Student: The target is an IDEAL domain-containing protein from Clostridiaceae: MARKIIKDTKYCQIFSQGKMLDEEYTYCIERIFVKAKDREEIRFSLYKDTVMTPQRYIPRSLDVTEEELIELIKQAIENSVFSKEFIKNLNELLNQKQSKN

The starting antibody Fv, numbered sequentially along each chain, is: VH: EVQLQESGPSLVKPSQTLSLTCSVTGDSISGGEWSWIRKFPGNKLEYMGYISYDGETYYHPSLKSRISITRDTSKNQHYLQLSSVTTEDTATYYCANRVLAYWGEGTLVTVSA VL: DIVLTQSPATLSVTPGDSVSLSCRASQSIVIFLHWYQQKSHESPRLLIKYISRLHSGIPSRFSGSGSGTDFTLSINSVETEDFGMYFCQQTQNKPSTFGGGTKLEIK

The two are predicted to dock like this:
């Protein structure tokens, strides 16, 4: 895959976004490079369209490594944070995106 | 509150390029991401593609060699170009936001010799 | 491409009837099924996202259900303004696709 820098801030570079748009809000999961830590992390972030500024970043985000995210998901499953319906839908989504290859 | 309006020629000759403009008015929302959809005779809808806030585009694979979606953020406009049209491109063309919550009024484009 | 098959093609009813419109996907689309209404001489109007999430401003007589490959749009007590075309859309896979539509018409 071609690697493009979507945004470059003093803190991080953003490489890719999964977005969900809902009215003036954009909910994101992003792959970032954290400059001070010299590593990639997954960011859960929110942006808002305002009168003066489209796609304004709404502080604060949660930034974790992929290893930390897998641990969080495991803990959420073990402690019944996710409903059974959510787990079913997530499993189905993951199987579909992996497809037969 | 957000209003979209398509404009452009209603008649295009085969082999020419279909060019449409979508003008957006009202309070800015939806992240500035815009889609084009067309409705063929017989009520078939086709999602043609979108342009993201950062300028990235997605195009329907069957159109990828002929389609271009661009924008001018200073004018609150985005544009559809479809090259090498045939009579099979006759349809009502709609612009919409990316999640299809706001639609333009639609414009019929007829491709005819 | 994921094919969405809507049935019936036409549904003739009397105002006050309750109706169900079917949309079936050629493969699982999880929860990524959305419903639109298009009346004569109007643009499509978003009704429902993610199977059952009613869009803002849409009357509560509209509801959606289903899972995986089989989905239903229900209208409880059809009103005269409800006649028109209804389309389902999937956003699970690109390209996003629409069903062929169901025409709801007065009997």
């Amino acid at each position: 895959m071609a690697r493009k820098i979507i945004k470059d801030t003093k803190y991080c570079q953003i490489f890719s976004q999964g977005k969900m748009l809902d009215e003036e809000y954009t909910y994101c999961i992003e792959r970032i490079f954290v400059k001070a830590k010299d590593r990639e992390e997954i960011r859960f972030s929110l942006y808002k369209d305002t009168v003066m500024t489209p796609q304004r970043y709404i502080p604060r985000s949660l930034d974790v490594t992929e290893e930390e995210l897998i641990e969080l998901i495991k803990q959420a499953i073990e402690n019944s944070v996710f409903s059974k319906e959510f787990i079913k839908n997530l499993n189905e989504l993951l199987n579909q995106k992996q497809s037969k290859n | 509150e957000v209003q979209l309006q398509e404009s452009g020629p209603s008649l295009v000759k085969p082999s020419q390029t279909l060019s449409l403009t979508c003008s957006v008015t009202g309070d800015s929302i939806s992240g500035g991401e815009w889609s084009w959809i067309r409705k063929f005779p017989g009520n078939k809808l086709e999602y043609m593609g979108y342009i993201s806030y950062d300028g990235e585009t997605y195009y329907h694979p069957s159109l990828k060699s002929r389609i271009s979606i661009t924008r001018d953020t200073s004018k609150n406009q985005h544009y559809l170009q479809l090259s090498s049209v045939t009579t099979e491109d006759t349809a009502t063309y709609y612009c919409a936001n990316r999640v299809l919550a706001y639609w333009g009024e639609g414009t019929l484009v007829t491709v005819s010799a | 491409d994921i094919v969405l098959t809507q049935s019936p093609a036409t549904l003739s009813v009397t105002p006050g009837d309750s109706v169900s419109l079917s949309c079936r996907a050629s493969q699982s689309i999880v929860i990524f099924l959305h419903w639109y209404q298009q009346k004569s001489h109007e643009s499509p109007r978003l009704l429902i996202k993610y199977i059952s999430r009613l869009h803002s401003g849409i009357p509560s007589r509209f509801s959606g259900s289903g899972s995986g490959t089989d989905f239903t749009l229900s209208i409880n007590s059809v009103e005269t303004e409800d006649f028109g075309m209804y389309f389902c859309q999937q956003t699970q896979n690109k390209p996003s696709t629409f069903g062929g539509g169901t025409k709801l018409e007065i009997k």

Tutor: All structures and binding outcomes here are computer predictions, not measurements.

Student: What does heavy-chain G31V + light-chain I31V do?

Tutor: Heavy-chain Gly31 grazes target Asp49 and Gln55, and light-chain Ile31 grazes target Asn89. The modelled interaction gets much weaker, with no reliable pose. Valine may crowd the glycine's site, but either change could be responsible.

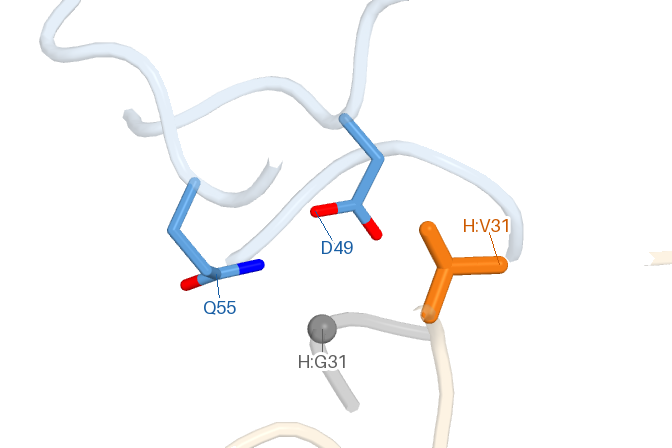
Heavy-chain G31V near target Asp49 and Gln55, with the old side chain gray, the new one orange and target residues blue. Each close-up shows one of several predicted models, with close polar atoms joined by dashes; the text goes by what most predictions agree on, which may be fewer bonds.

Student: And heavy-chain S30D + light-chain I31V?

Tutor: Heavy-chain Ser30 has no lasting contact, while light-chain Ile31 again skims target Asn89. Predicted binding is about the same. The aspartate just reaches target Pro54, and the valine still skims Asn89. Its tolerance here suggests that heavy-chain G31V caused the previous loss.

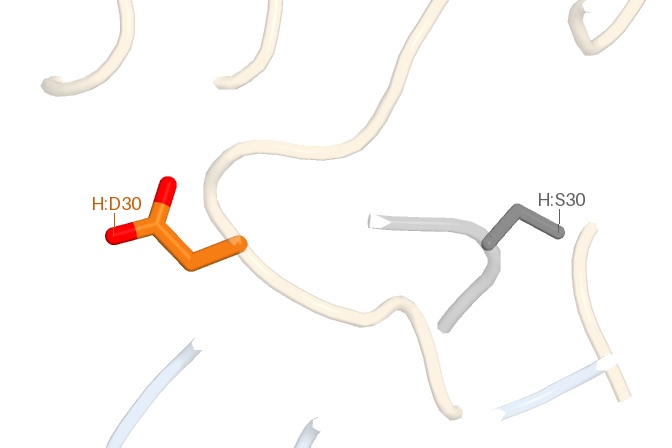
Heavy-chain S30D, with the old binder laid onto the new pose and no target residue close enough to draw.

Student: What about heavy-chain S30K + light-chain I31T?

Tutor: These replace the same serine and isoleucine, and the modelled interaction is essentially unchanged. Lysine rests against target Pro54 and threonine against target Asn89, so closer contact alone seems to earn little.

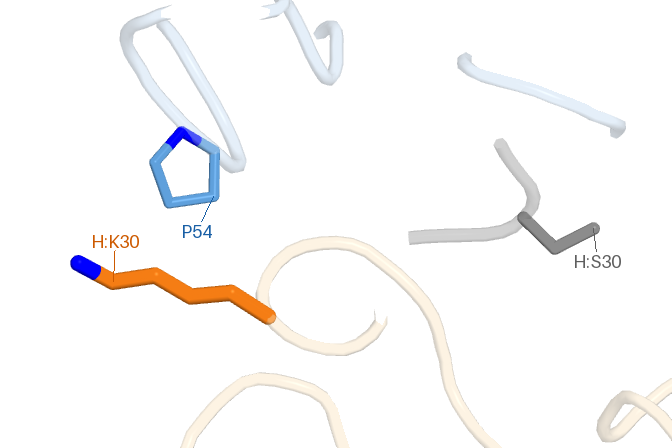
Heavy-chain S30K near target Pro54, with the old binder laid onto the new pose.

Student: How does light-chain R53E + Q92E fare?

Tutor: Light-chain Arg53 brushes target Asp22, and light-chain Gln92 hydrogen-bonds through its backbone to target Lys97. This mutant is predicted to weaken binding greatly and has no dependable pose. Placing glutamate near Asp22 may cause repulsion, though neither change is isolated.

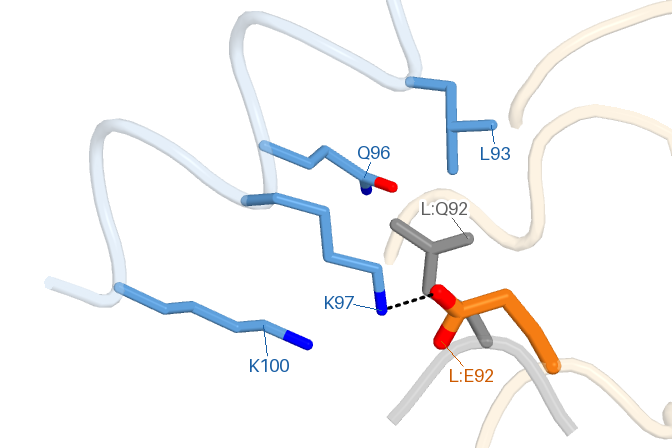
Light-chain Q92E with target Leu93, Gln96, Lys97 and Lys100.

Student: And heavy-chain D54S + light-chain F32L?

Tutor: Heavy-chain Asp54 makes no consistent contact, and light-chain Phe32 only grazes target Leu93. The modelled interaction gets far weaker, leaving the pose uncertain. Those sparse contacts do not explain the loss.

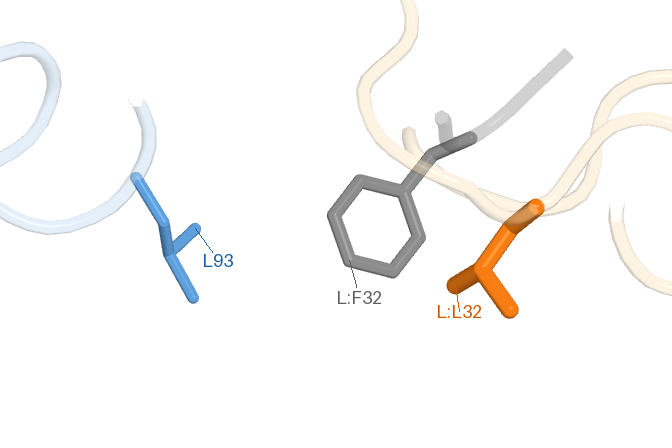
Light-chain F32L beside target Leu93.

Student: What happens with light-chain S28A + R53N?

Tutor: Light-chain Ser28 hydrogen-bonds to target Glu92 and lies against it and Gln96, while light-chain Arg53 brushes target Asp22. Predicted binding weakens, and no clear pose emerges. Losing the hydroxyl or the positive charge, each near a target acid, could account for it.

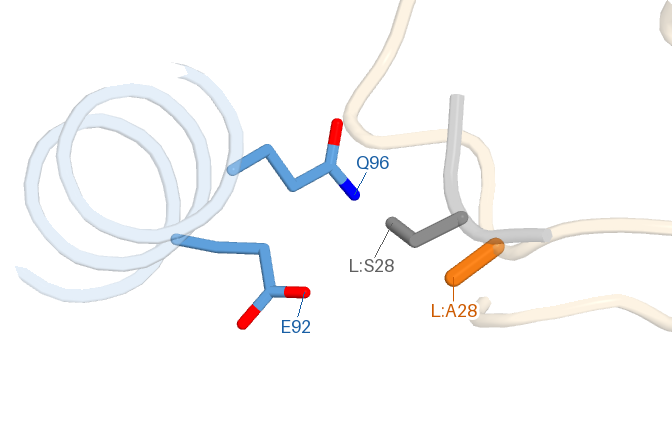
Light-chain S28A with target Glu92 and Gln96.

Student: And heavy-chain G31N + light-chain Y50L?

Tutor: Heavy-chain Gly31 lightly touches target Asp49 and Gln55, as light-chain Tyr50 does target Met20. The modelled interaction weakens sharply, with no trustworthy placement. Both mutants replacing this glycine suffer, so its small size or flexibility may matter, although the lost tyrosine could contribute.

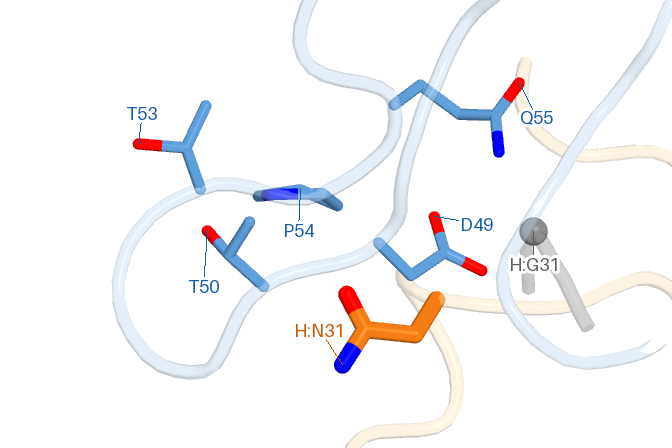
Heavy-chain G31N near target Asp49, Thr50, Pro54 and Gln55.

Student: What about heavy-chain A101Q + light-chain V30I?

Tutor: Heavy-chain Ala101 has no stable contact, and light-chain Val30 sits against Asn89, Glu92 and Leu93 on a target helix. The modelled interaction gets stronger, so this mutant becomes the parent. Glutamine lies against target Glu23 and hydrogen-bonds to its backbone, while isoleucine keeps the helix contacts. Heavy-chain Arg98 also no longer sits close to the like-charged target Lys19. The new bond, fuller packing or reduced repulsion could each help.

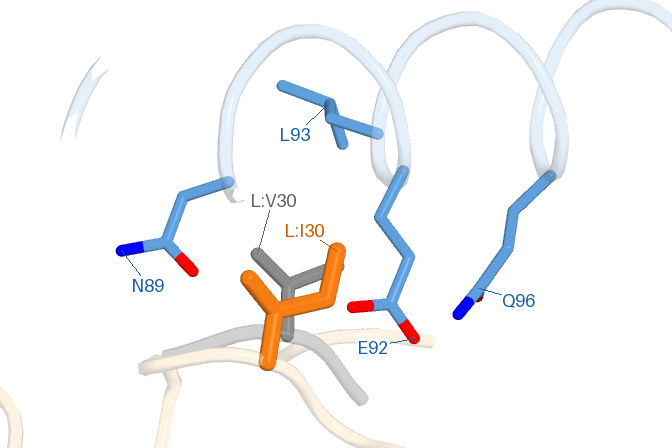
Light-chain V30I with target Asn89, Glu92, Leu93 and Gln96.

Student: How does heavy-chain E33T + light-chain I30N compare?

Tutor: Heavy-chain Glu33 forms a salt bridge with target Lys19, and light-chain Ile30 rests on target Asn89, Glu92 and Leu93. Predicted binding is far weaker than the parent's, without a reliable pose. Removing the charge pair and making a hydrophobic contact polar are both plausible costs.

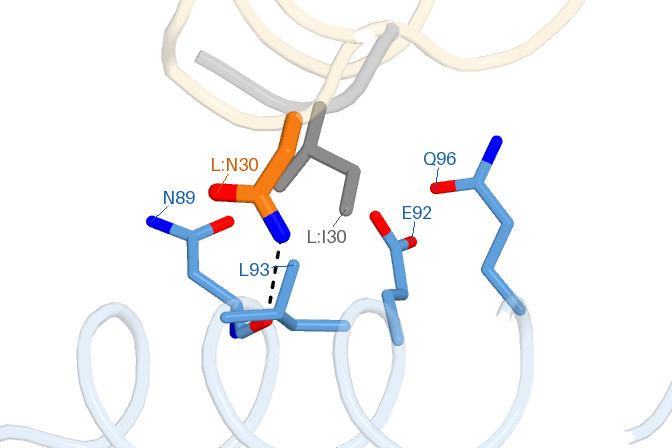
Light-chain I30N with target Asn89, Glu92, Leu93 and Gln96.

Student: And heavy-chain S30T + light-chain Q92F?

Tutor: In this parent, heavy-chain Ser30 grazes target Pro54. Light-chain Gln92 hydrogen-bonds to target Gln96 and, through its backbone, to Lys97. The pair is predicted to strengthen binding and is carried forward. Threonine's backbone bonds to target Asp49, while phenylalanine keeps the backbone bond and lies against Gln96 and Lys97. These gains may outweigh losing the Gln96 bond and heavy-chain Gln101's packing against target Glu23.

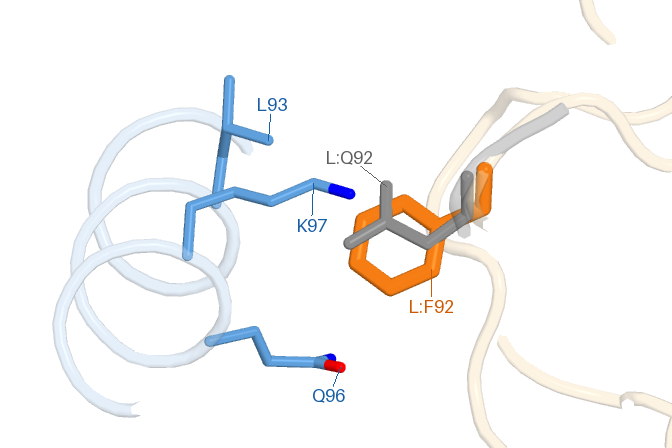
Light-chain Q92F with target Leu93, Gln96 and Lys97.

Student: What does heavy-chain S28K + Y102H do?

Tutor: Heavy-chain Ser28 rests against target Asp49, and heavy-chain Tyr102 against target Glu23. The modelled interaction strengthens, making this the parent. Lysine skims target Glu24 and Val51, while histidine both touches and hydrogen-bonds to Glu23. Heavy-chain Tyr53 gains hydrogen bonds to target Asp49 and Gln55, plus packing against Asp49. A better polar match to these acidic loops is a likely reason, though neither change can take sole credit.

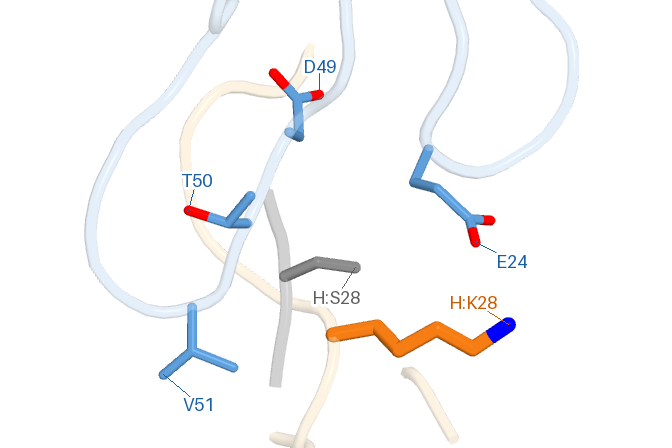
Heavy-chain S28K with target Glu24, Asp49, Thr50 and Val51.

Student: And heavy-chain T57K + V99Q?

Tutor: Heavy-chain Thr57 has no persistent contact, and heavy-chain Val99 sits against target Leu21. The modelled interaction gets weaker. Lysine finds no partner, while glutamine stays against Leu21 and bonds to its backbone. However, heavy-chain Tyr53 loses its newly gained contacts, so one added bond may not repay losses elsewhere.

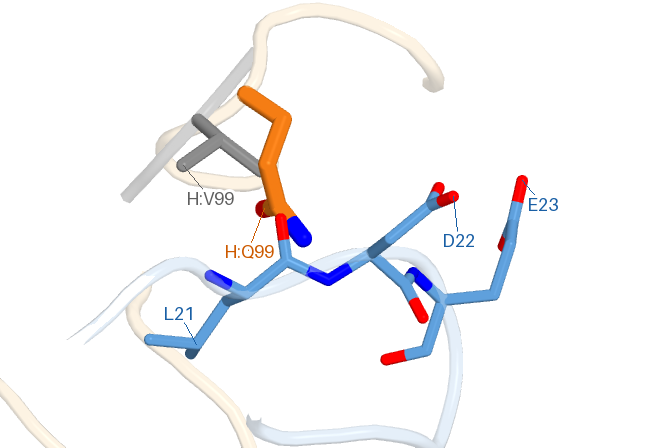
Heavy-chain V99Q with target Leu21, Asp22 and Glu23.

Student: What about heavy-chain Q101K + light-chain I30Y?

Tutor: Heavy-chain Gln101 now hydrogen-bonds to target Asp22 and the backbone of Glu23, which it also rests against. Light-chain Ile30 contacts target Asn89, Glu92 and Leu93. Predicted binding weakens greatly, and the pose is unresolved. Lysine may not reproduce glutamine's bonds, and tyrosine may be too bulky for the helix site.

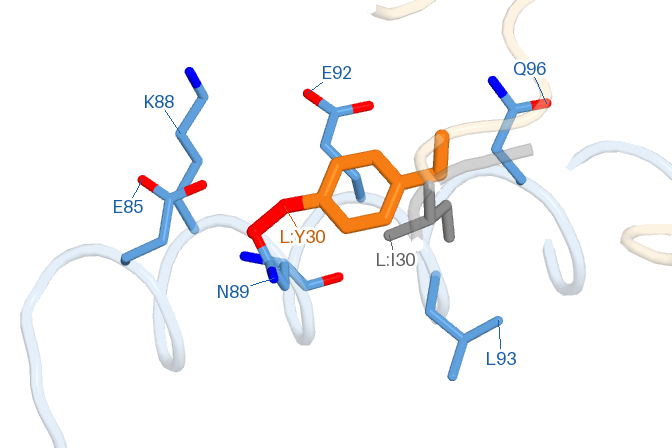
Light-chain I30Y near target Glu85, Lys88, Asn89, Glu92, Leu93 and Gln96.

Student: And light-chain Q27L + I30F?

Tutor: Light-chain Gln27 only brushes target Gln96, and light-chain Ile30 has those same helix contacts. The modelled interaction gets much weaker. Leucine makes no lasting contact, and phenylalanine lies against target Glu92 and Gln96, giving up Asn89 and Leu93. Light-chain Ser28 also loses its bond to Glu92. The ring probably fits poorly in isoleucine's place, although the leucine may contribute.

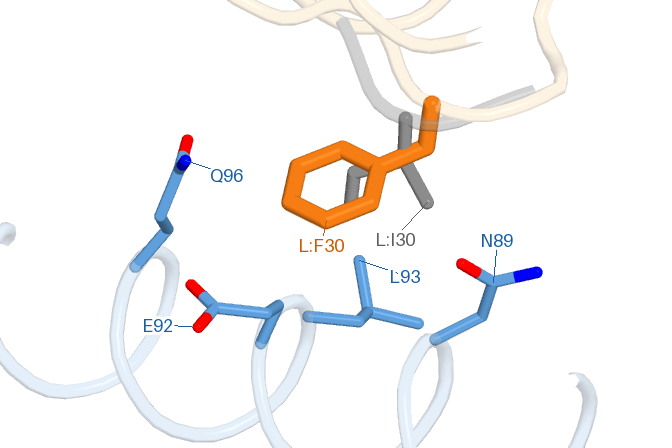
Light-chain I30F with target Asn89, Glu92, Leu93 and Gln96.

Student: How does heavy-chain R98Q + light-chain H55R fare?

Tutor: In this parent, heavy-chain Arg98 is again near the like-charged target Lys19, and light-chain His55 grazes target Glu23. The changes are predicted to weaken binding. Glutamine has no steady partner, and the new arginine only grazes Glu23. Light-chain Lys49 gains a salt bridge to target Asp22. Heavy-chain Tyr53 picks up target Pro54 but loses its Asp49 contacts and Gln55 bond, which may outweigh any relief from repulsion.

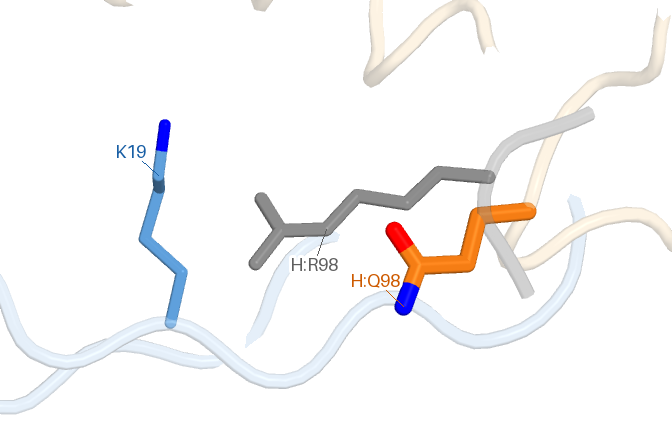
Heavy-chain R98Q beside target Lys19.

Student: Which design comes out best overall?

Tutor: The parent carrying heavy-chain S28K + S30T + A101Q + Y102H and light-chain V30I + Q92F has a confidently modelled interface and far stronger predicted binding than the start: VH: EVQLQESGPSLVKPSQTLSLTCSVTGDKITGGEWSWIRKFPGNKLEYMGYISYDGETYYHPSLKSRISITRDTSKNQHYLQLSSVTTEDTATYYCANRVLQHWGEGTLVTVSA VL: DIVLTQSPATLSVTPGDSVSLSCRASQSIIIFLHWYQQKSHESPRLLIKYISRLHSGIPSRFSGSGSGTDFTLSINSVETEDFGMYFCQQTFNKPSTFGGGTKLEIK

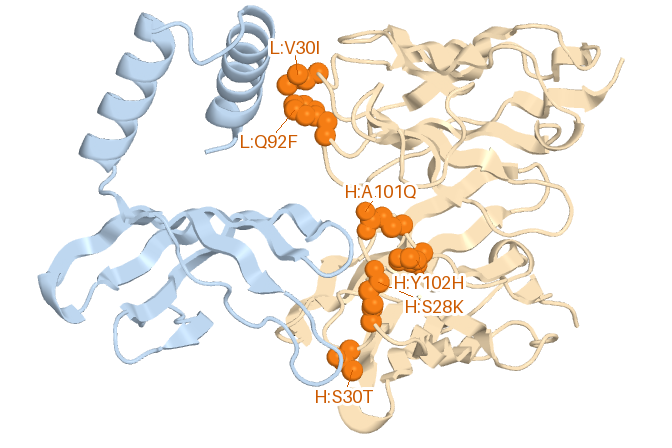
The final complex, with the target pale blue, the binder pale orange and side chains differing from the start as orange spheres.

Student: So what does this target want from a binder?

Tutor: Along the target helix, the predictions favor a medium-sized aliphatic residue like light-chain Ile30 against Asn89, Glu92 and Leu93, and an aromatic like light-chain Phe92 against Gln96 and Lys97. Polar light-chain Ser28 and Asn93 add hydrogen bonds there.

Elsewhere they favor opposite charges: heavy-chain Glu33 with target Lys19, heavy-chain Asp54 and Glu56 with target Lys4, and light-chain Arg53 with target Asp22. Heavy-chain Val99 offers target Leu21 a hydrophobic partner. Hydrogen bonds link heavy-chain Gln101 and His102 to target Asp22 and Glu23, and heavy-chain Thr30 and Tyr53 to the target loop spanning Asp49 to Gln55.

They disfavor aromatics or asparagine at light-chain position 30, enlarging heavy-chain Gly31, removing those charge partners, and disturbing heavy-chain Tyr53's bonds. Because every mutant pairs two changes, each single-position preference remains an inference.